# Designing a nanobody against a DUF1893 domain-containing protein

The target is a DUF1893 domain-containing protein from a Bacillota bacterium.

Target sequence: MTQVNDLELAKTELLTGDYALVIVKDGEVLFASKENSIGPIYQAVRQFGKTLEGASAADKVVGKAAALFCKTVGIKAVFARLISETAVEILTAAGIELEFDKSCPYILNRTRDGMCPIERLALDVDDGMALLEKVGRFLGDIR

Starting nanobody, numbered sequentially along the chain: EVQLVESGGGVVQPGGSLRLSCVASRIGYGTGIMAWYRQTPGNQRDWLATIFASGTTYYADSVKGRFTVSRDNAKNTVYLQMNSLRPEDTALYYCRDFQYPYWGQGTLVTVSS

Structure prediction before any mutation:
């Protein structure tokens, strides 16, 4: 019997539990959230920091910001239901294992008439720590 | 069942060239994003190159300028043209469709004098 790996566990939990984000490390779920947008991955990075190194993440939507956060903390594998092309570039260049259902040029906002606010916030930021600070201010988590 | 079949590997001298092919055998090869990886024994697979649906390409630094990824959508085929081959390019080469979590058997490239 082939042993189920962390990415497959994260993907299964995401899909069967209708979560927006599931993070697994060493066969155990470290973090799971049903909240949409960037909040869950931001909170996981703030809460766990470098403990996330080597973890696997399954996420409903992965844009540039989520990809940079994964790279910054050393996530080793990502599954995305929807992923932006910039996120594909970031994750593959970082050596992060990648699987996804669908891709798009960039993540749209809720009304689909423009770019997602977080995607726009990240456009000219390539440093994950700098982006963590910007997202923190956007969410009102830090000043 | 969908299979990705890599071919075109072989033995070549340093400085030589090879062209690898990757054929997907079923409908669903059309998401547009395909990539090439390679693997040496005891190591993880290394990403080499990605081609998007638009035709835009990206390369790992280790192969940039020497390898070119391309595609022929009419044949459901992706290619990896490898030039200026070096002994460190010796590996098993795989193609990857990120929407279908499938690894083929790969195609072996050996660069030796």
């Amino acid at each position: 019997m082939t042993q189920v790996n962390d990415l497959e566990l994260a993907k299964t939990e995401l899909l069967t539990g209708d979560y927006a984000l599931v993070i697994v490390k060493d066969g155990e779920v470290l973090f799971a959230s049903k909240e949409n947008s960037i909040g869950p991955i931001y909170q996981a990075v703030r809460q766990f920091g470098k403990t996330l190194e080597g973890a696997s993440a399954a996420d409903k939507v992965v844009g540039k910001a989520a990809a940079l956060f994964c790279k910054t903390v050393g996530i080793k594998a990502v599954f995305a239901r929807l992923i932006s092309e910039t996120a594909v570039e970031i994750l593959t260049a970082a050596g992060i294992e990648l699987e996804f259902d669908k891709s798009c040029p960039y993540i749209l906002n809720r009304t689909r008439d423009g770019m997602c606010p977080i995607e726009r916030l990240a456009l000219d930021v390539d440093d994950g720590m700098a982006l963590l600070e910007k997202v923190g201010r956007f969410l009102g988590d830090i000043r | 069942e969908v299979q990705l079949v890599e071919s075109g590997g072989g033995v070549v001298q340093p400085g030589g060239s090879l062209r690898l092919s990757c054929v997907a055998s079923r409908i669903g090869y059309g998401t547009g994003i395909m990539a090439w990886y390679r693997q040496t024994p005891g190591n993880q697979r290394d990403w080499l190159a990605t081609i998007f649906a638009s035709g835009t390409t990206y390369y790992a630094d280790s192969v940039k300028g020497r390898f070119t990824v391309s595609r022929d959508n009419a044949k459901n085929t992706v290619y990896l043209q490898m030039n200026s081959l070096r002994p460190e390019d010796t590996a098993l080469y795989y193609c990857r469709d990120f929407q279908y979590p499938y690894w083929g058997q790969g195609t072996l490239v050996t660069v030796s004098s």

All structures and outcomes here are computed predictions, not experimental measurements.

## Design 1: P101->G

The mutation P101->G, in the binder's CDR3, comes out far behind the starting design in the prediction. The proline rests against target E99, on a strand, and with glycine the model cannot place the nanobody with any certainty. Glycine has no side chain to pack and allows much more backbone motion, so either lost contact or a looser loop could be responsible. The starting sequence remains the working design.

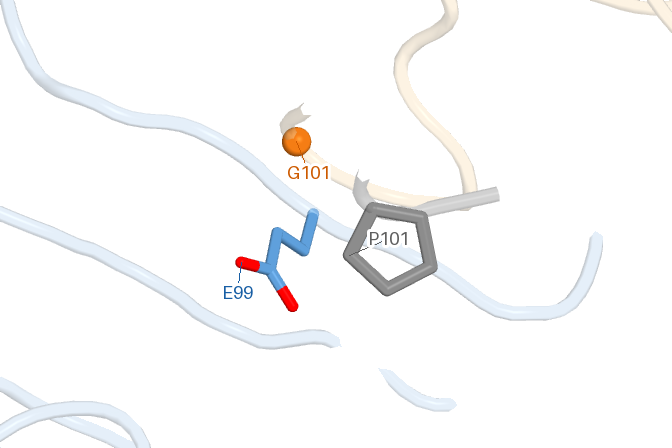
Binder mutation P101->G beside target E99, with the old side chain in gray, the new one in orange and target residues in blue. In every panel, a dashed line is a polar contact in that particular model; the description keeps to bonds found in a majority of the models.

## Design 2: F98->L

With F98->L, also in CDR3, the prediction falls far behind the working design. Binder F98 lies against target T92, L98 and F100, and its backbone hydrogen-bonds to the backbone of target F100. The leucine variant has no reliable docked position. Leucine is hydrophobic too, but this patch between helix and strand probably needs the broad, flat face of a ring. Phenylalanine stays.

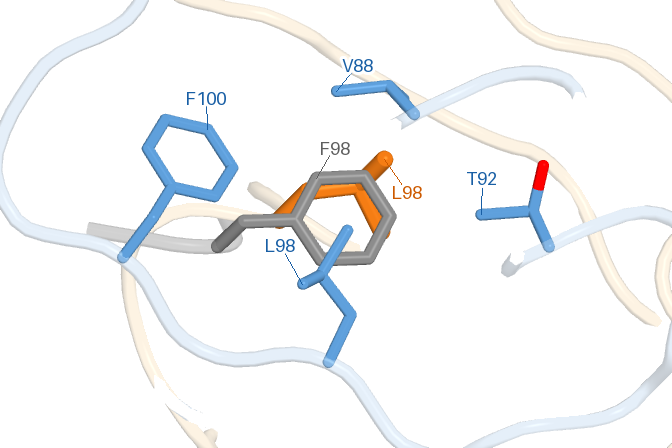
Binder mutation F98->L with target V88, T92, L98 and F100.

## Design 3: R96->A and F98->T

Combining R96->A and F98->T in CDR3 puts the design far behind in the prediction. Binder R96 normally hydrogen-bonds to the backbone of target L98, which an alanine side chain cannot do, and threonine offers much less nonpolar surface than the F98 ring. No convincing complex emerges. Either change could be enough to cause this, so the result says little about position 96 alone. Both are dropped.

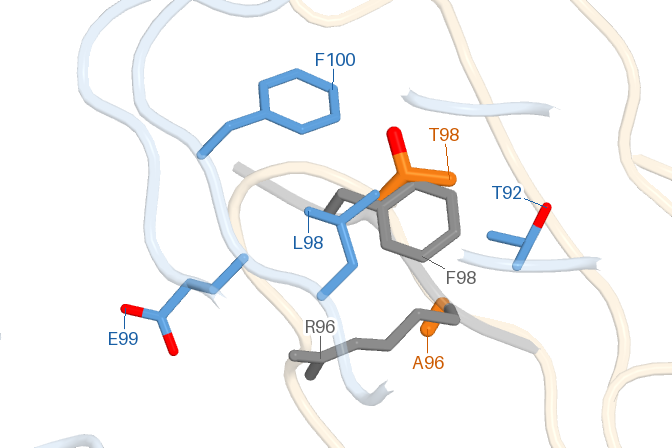
Binder mutations R96->A and F98->T, overlaid on the earlier design's pose, with target T92, L98, E99 and F100.

## Design 4: P101->N

P101->N lands far behind the working design in the prediction. The proline's contact with target E99 gives way to an uncertain placement of the whole nanobody. Since asparagine has a side chain, merely occupying the position is not enough. It may be too polar here, or, like glycine, it may favor backbone shapes that do not suit this CDR3. Proline is retained.

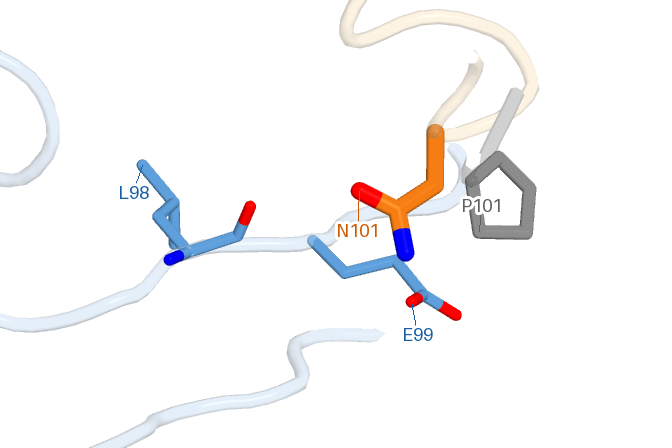
Binder mutation P101->N, overlaid on the earlier design's pose, with target L98 and E99.

## Design 5: F52->L and Q99->L

The pair F52->L in CDR2 and Q99->L in CDR3 comes out far behind in the prediction. Binder F52 covers E85 and V88 on the target helix, while binder Q99 touches target F100 and D101 and hydrogen-bonds to the D101 backbone. After the swap, the model settles on no trustworthy arrangement. The leucines remove an aromatic surface and a hydrogen-bonding amide together, so their effects cannot be separated. Neither is kept.

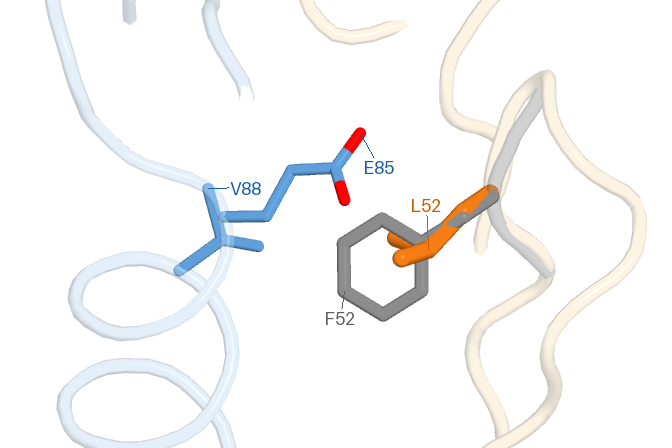
Binder mutation F52->L, overlaid on the earlier design's pose, with target E85 and V88.

## Design 6: R96->Y

R96->Y, at the base of CDR3, comes out ahead in the prediction. Arginine hydrogen-bonds to the backbone of target L98, and tyrosine does the same, presumably through its hydroxyl. The contacts alone therefore do not explain the gain. One possibility is that a stiffer, uncharged side chain is less costly to hold in place and shield from water. This variant becomes the working design.

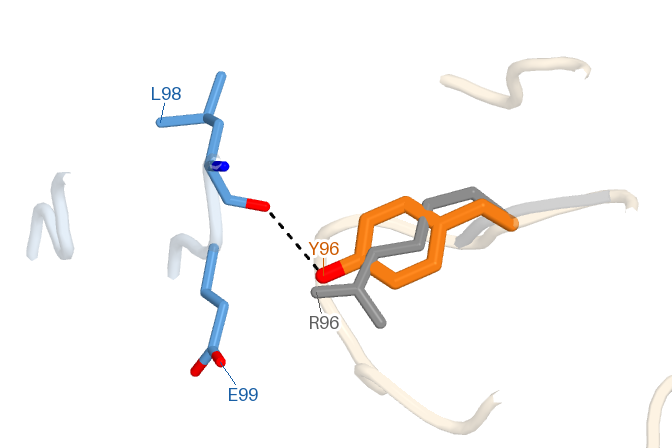
Binder mutation R96->Y with target L98 and E99.

## Design 7: F98->L

F98->L, now made alongside Y96, ends up far behind the working design in the prediction. As in design 2, replacing the ring that sits on target T92, L98 and F100 leaves the docking unresolved. The nearby tyrosine evidently does not compensate. Seeing the same result in both backgrounds strengthens the inference that this spot needs phenylalanine's size and shape, and F98 is kept.

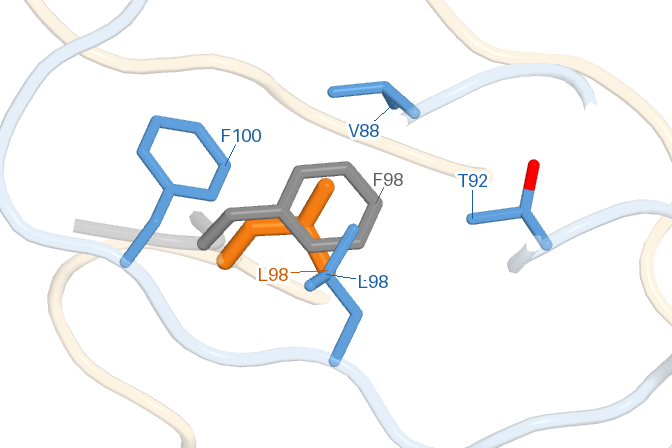
Binder mutation F98->L with target V88, T92, L98 and F100 around it.

## Design 8: Y58->R

In CDR2, Y58->R moves the design ahead in the prediction. Tyrosine lies against E89 on the target helix. Arginine preserves that packing and adds a salt bridge to the same glutamate. Its long side chain can provide contact surface while ending in a positive charge, a likely reason that it suits this acidic site. R58 joins Y96 in the working design.

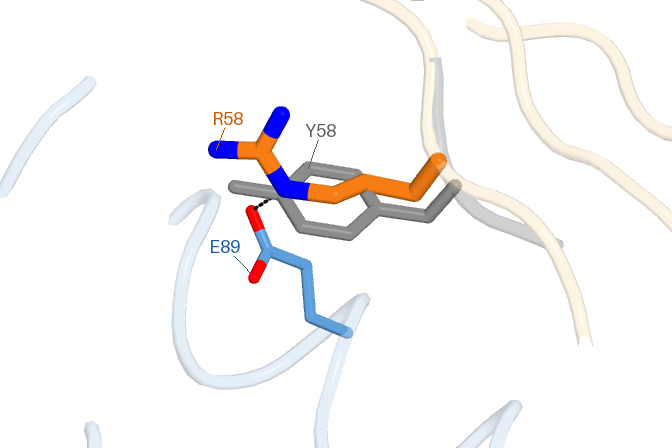
Binder mutation Y58->R with target E89.

## Design 9: T56->S

T56->S, another CDR2 mutation, comes out about level with the working design in the prediction. Neither threonine nor serine makes a lasting contact with the target here. The change keeps the hydroxyl and removes a methyl group, which seems to matter little for a residue that is not engaged. The working design keeps T56.

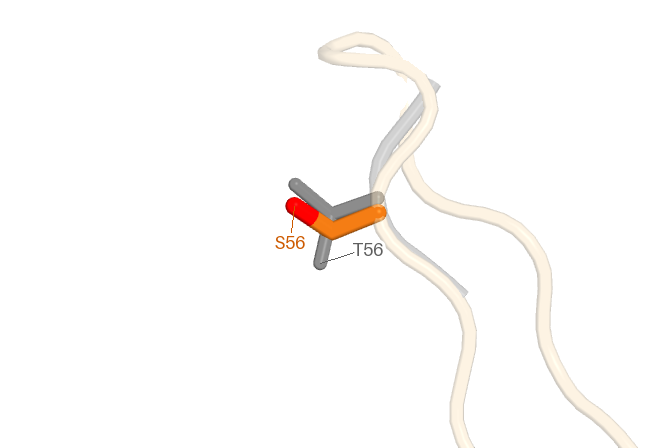
Binder mutation T56->S, with no target residue near enough to be drawn.

## Design 10: I33->T and T56->S

Together, I33->T in CDR1 and T56->S in CDR2 come out ahead in the prediction. Binder I33 leans on target F100. Threonine, similarly branched but carrying a hydroxyl, keeps that contact and adds a hydrogen bond to target S103. Binder S56 now hydrogen-bonds to target E85, which position 56 did not engage before.

Other contacts shift as well. Binder S54 also bonds to target E85, framework residue Q44 bonds to the backbone of target G95, and binder F52 trades contact with target E89 for S103. Binder Q99 loses its packing against target F100 and its bond to the D101 backbone.

Because T56->S alone changes little, I33->T probably drives the gain, perhaps by letting the nanobody settle differently. It is not tested alone, however, and may depend on the serine. Both mutations enter the working design.

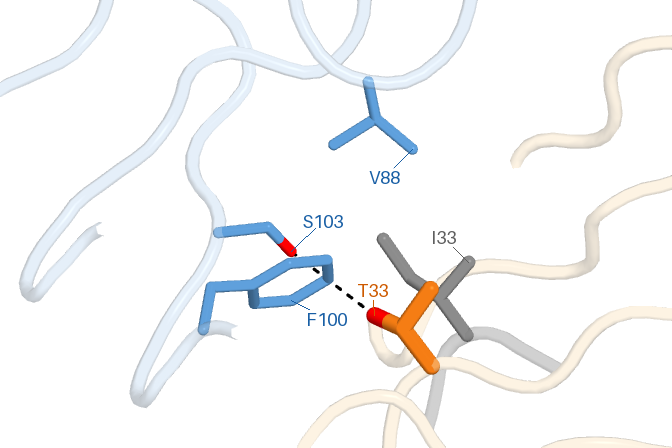
Binder mutation I33->T with target V88, F100 and S103.

## Design 11: P101->A

With P101->A in CDR3, the prediction is roughly tied with the working design. Alanine sits against target E99 as proline does, although binder Q44 loses its hydrogen bond to the backbone of target G95. The proline ring is therefore dispensable, at least in this background. A compact nonpolar side chain may be what counts, which would also fit the glycine and asparagine results on the starting sequence. The working design retains P101.

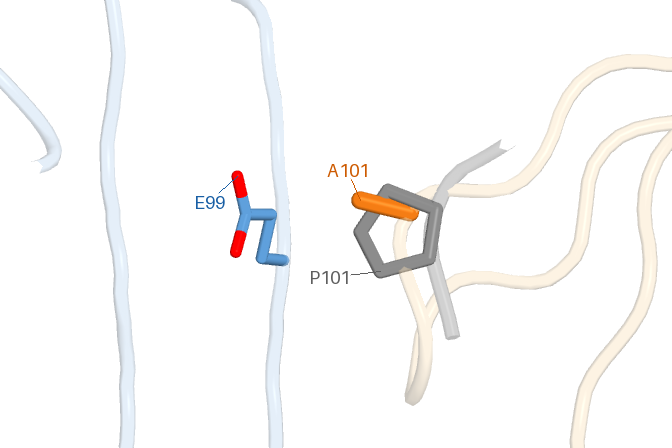
Binder mutation P101->A with target E99.

## Design 12: F52->W and S56->R

The CDR2 combination F52->W and S56->R falls behind in the prediction. Tryptophan keeps the phenylalanine's contacts with target E85 and V88, but touches E89 in place of S103. Arginine replaces the serine's hydrogen bond to target E85 with salt bridges to E85 and E89. Meanwhile, the hydrogen bonds from binder T33 to target S103 and from binder S54 to target E85 disappear.

The larger side chains may disturb a close fit by more than the new charge pairing repays, though neither can be singled out. The working design is unchanged.

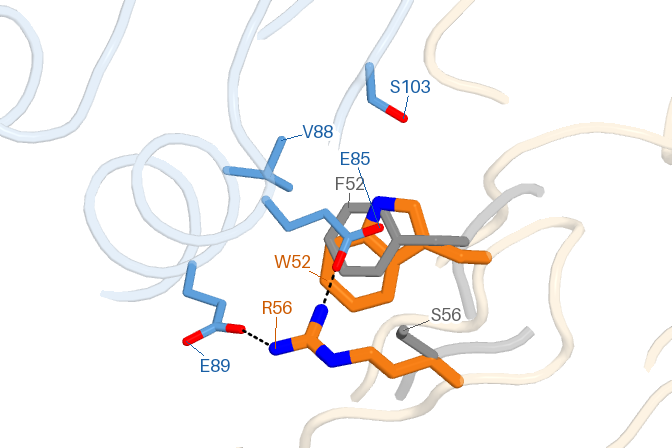
Binder mutations F52->W and S56->R with target E85, V88, E89 and S103.

## Design 13: F52->L and Y59->W

Pairing F52->L with Y59->W, both in CDR2, leaves the design far behind in the prediction. Binder F52 spans target E85, V88 and S103, whereas leucine reaches only E85. Binder Y59 just grazes target E89, and tryptophan makes no consistent contact. Binder Q99 regains packing and a backbone hydrogen bond at target D101, but the bonds from binder Q44 to target G95 and binder S56 to target E85 are lost.

Reduced coverage at position 52 is a plausible cause and would fit design 5, but both designs carry a second mutation. Neither change is carried forward.

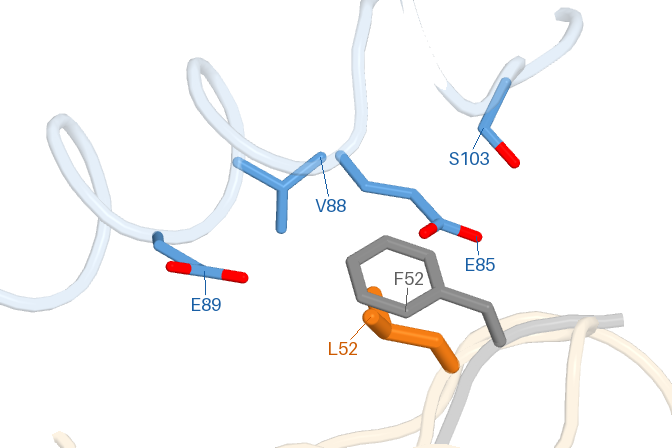
Binder mutation F52->L with target E85, V88, E89 and S103.

## Design 14: P101->E

P101->E in CDR3 comes out far behind in the prediction. The glutamate still packs against target E99, as proline does, but brings a negative charge close to target E8, E97 and E99. Binder Q44 also loses its bond to the backbone of target G95. Alanine loses that bond with little consequence, so charge repulsion is the more likely explanation. Proline stays.

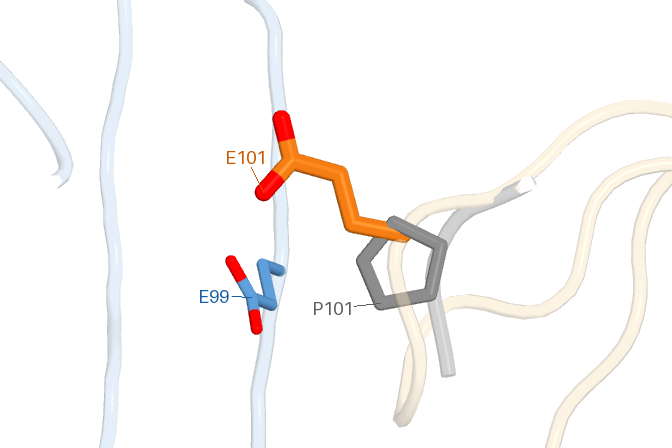
Binder mutation P101->E with target E99.

## Design 15: F98->I and Q99->E

With F98->I and Q99->E in CDR3, the prediction drops far behind the working design. Binder F98 supplies packing against target T92, L98 and F100 plus its backbone hydrogen bond, while binder Q99 by now only brushes target F100 and D101. The variant yields no dependable binding geometry. Losing the ring could be sufficient, as the leucine variants suggest, but a new negative charge near target D101 may contribute. Both mutations are discarded.

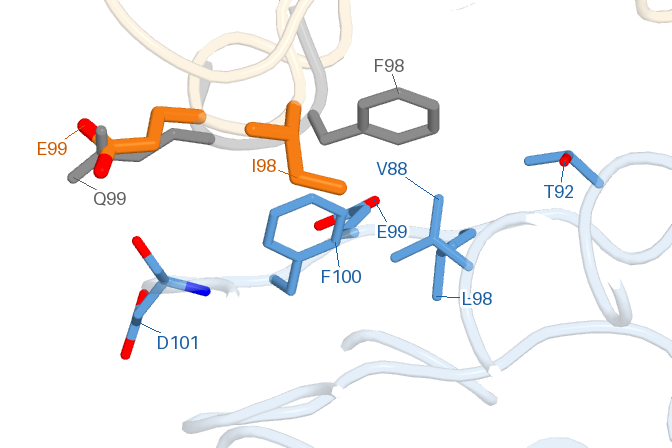
Binder mutations F98->I and Q99->E, overlaid on the earlier design's pose, with target V88, T92, L98, E99, F100 and D101.

## The resulting nanobody

The best overall is design 10, which carries I33->T, T56->S, Y58->R and R96->Y. It comes out far ahead of the starting design in the prediction, and its interface is modelled with confidence.

Final sequence: EVQLVESGGGVVQPGGSLRLSCVASRIGYGTGTMAWYRQTPGNQRDWLATIFASGSTRYADSVKGRFTVSRDNAKNTVYLQMNSLRPEDTALYYCYDFQYPYWGQGTLVTVSS

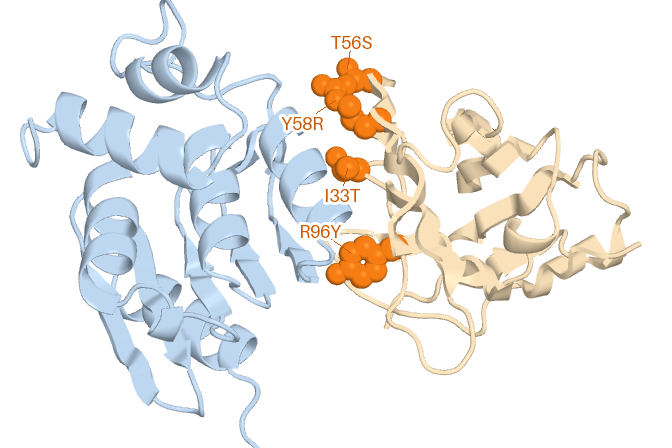
The whole final complex, with the target in pale blue, the binder in pale orange and side chains that differ from the start as orange spheres.

## What this target wants from a binder

The predictions favor aromatic coverage of the target's helix and neighboring strand. The clearest case is binder F98, which lies on target T92, L98 and F100 and pairs with the strand backbone. Binder F52 covers target E85, V88 and S103, and framework W47 covers target T92 and A93. The evidence for F52 comes only from paired mutations, and W47 is never varied.

Around this core, the predictions favor well-placed polar groups: tyrosine at binder 96 for the target L98 backbone, arginine at 58 for target E89, threonine at 33 for target F100 and S103, and serines at 54 and 56 for target E85. Binder position 101 does best with a compact nonpolar residue, proline or alanine.

They disfavor giving up the ring at binder 98, enlarging 52 and 56 together, and placing glycine, asparagine or glutamate at 101. Positive charge helps predicted binding at position 58, but added salt bridges are no guarantee of a gain when the surrounding hydrogen bonds are lost.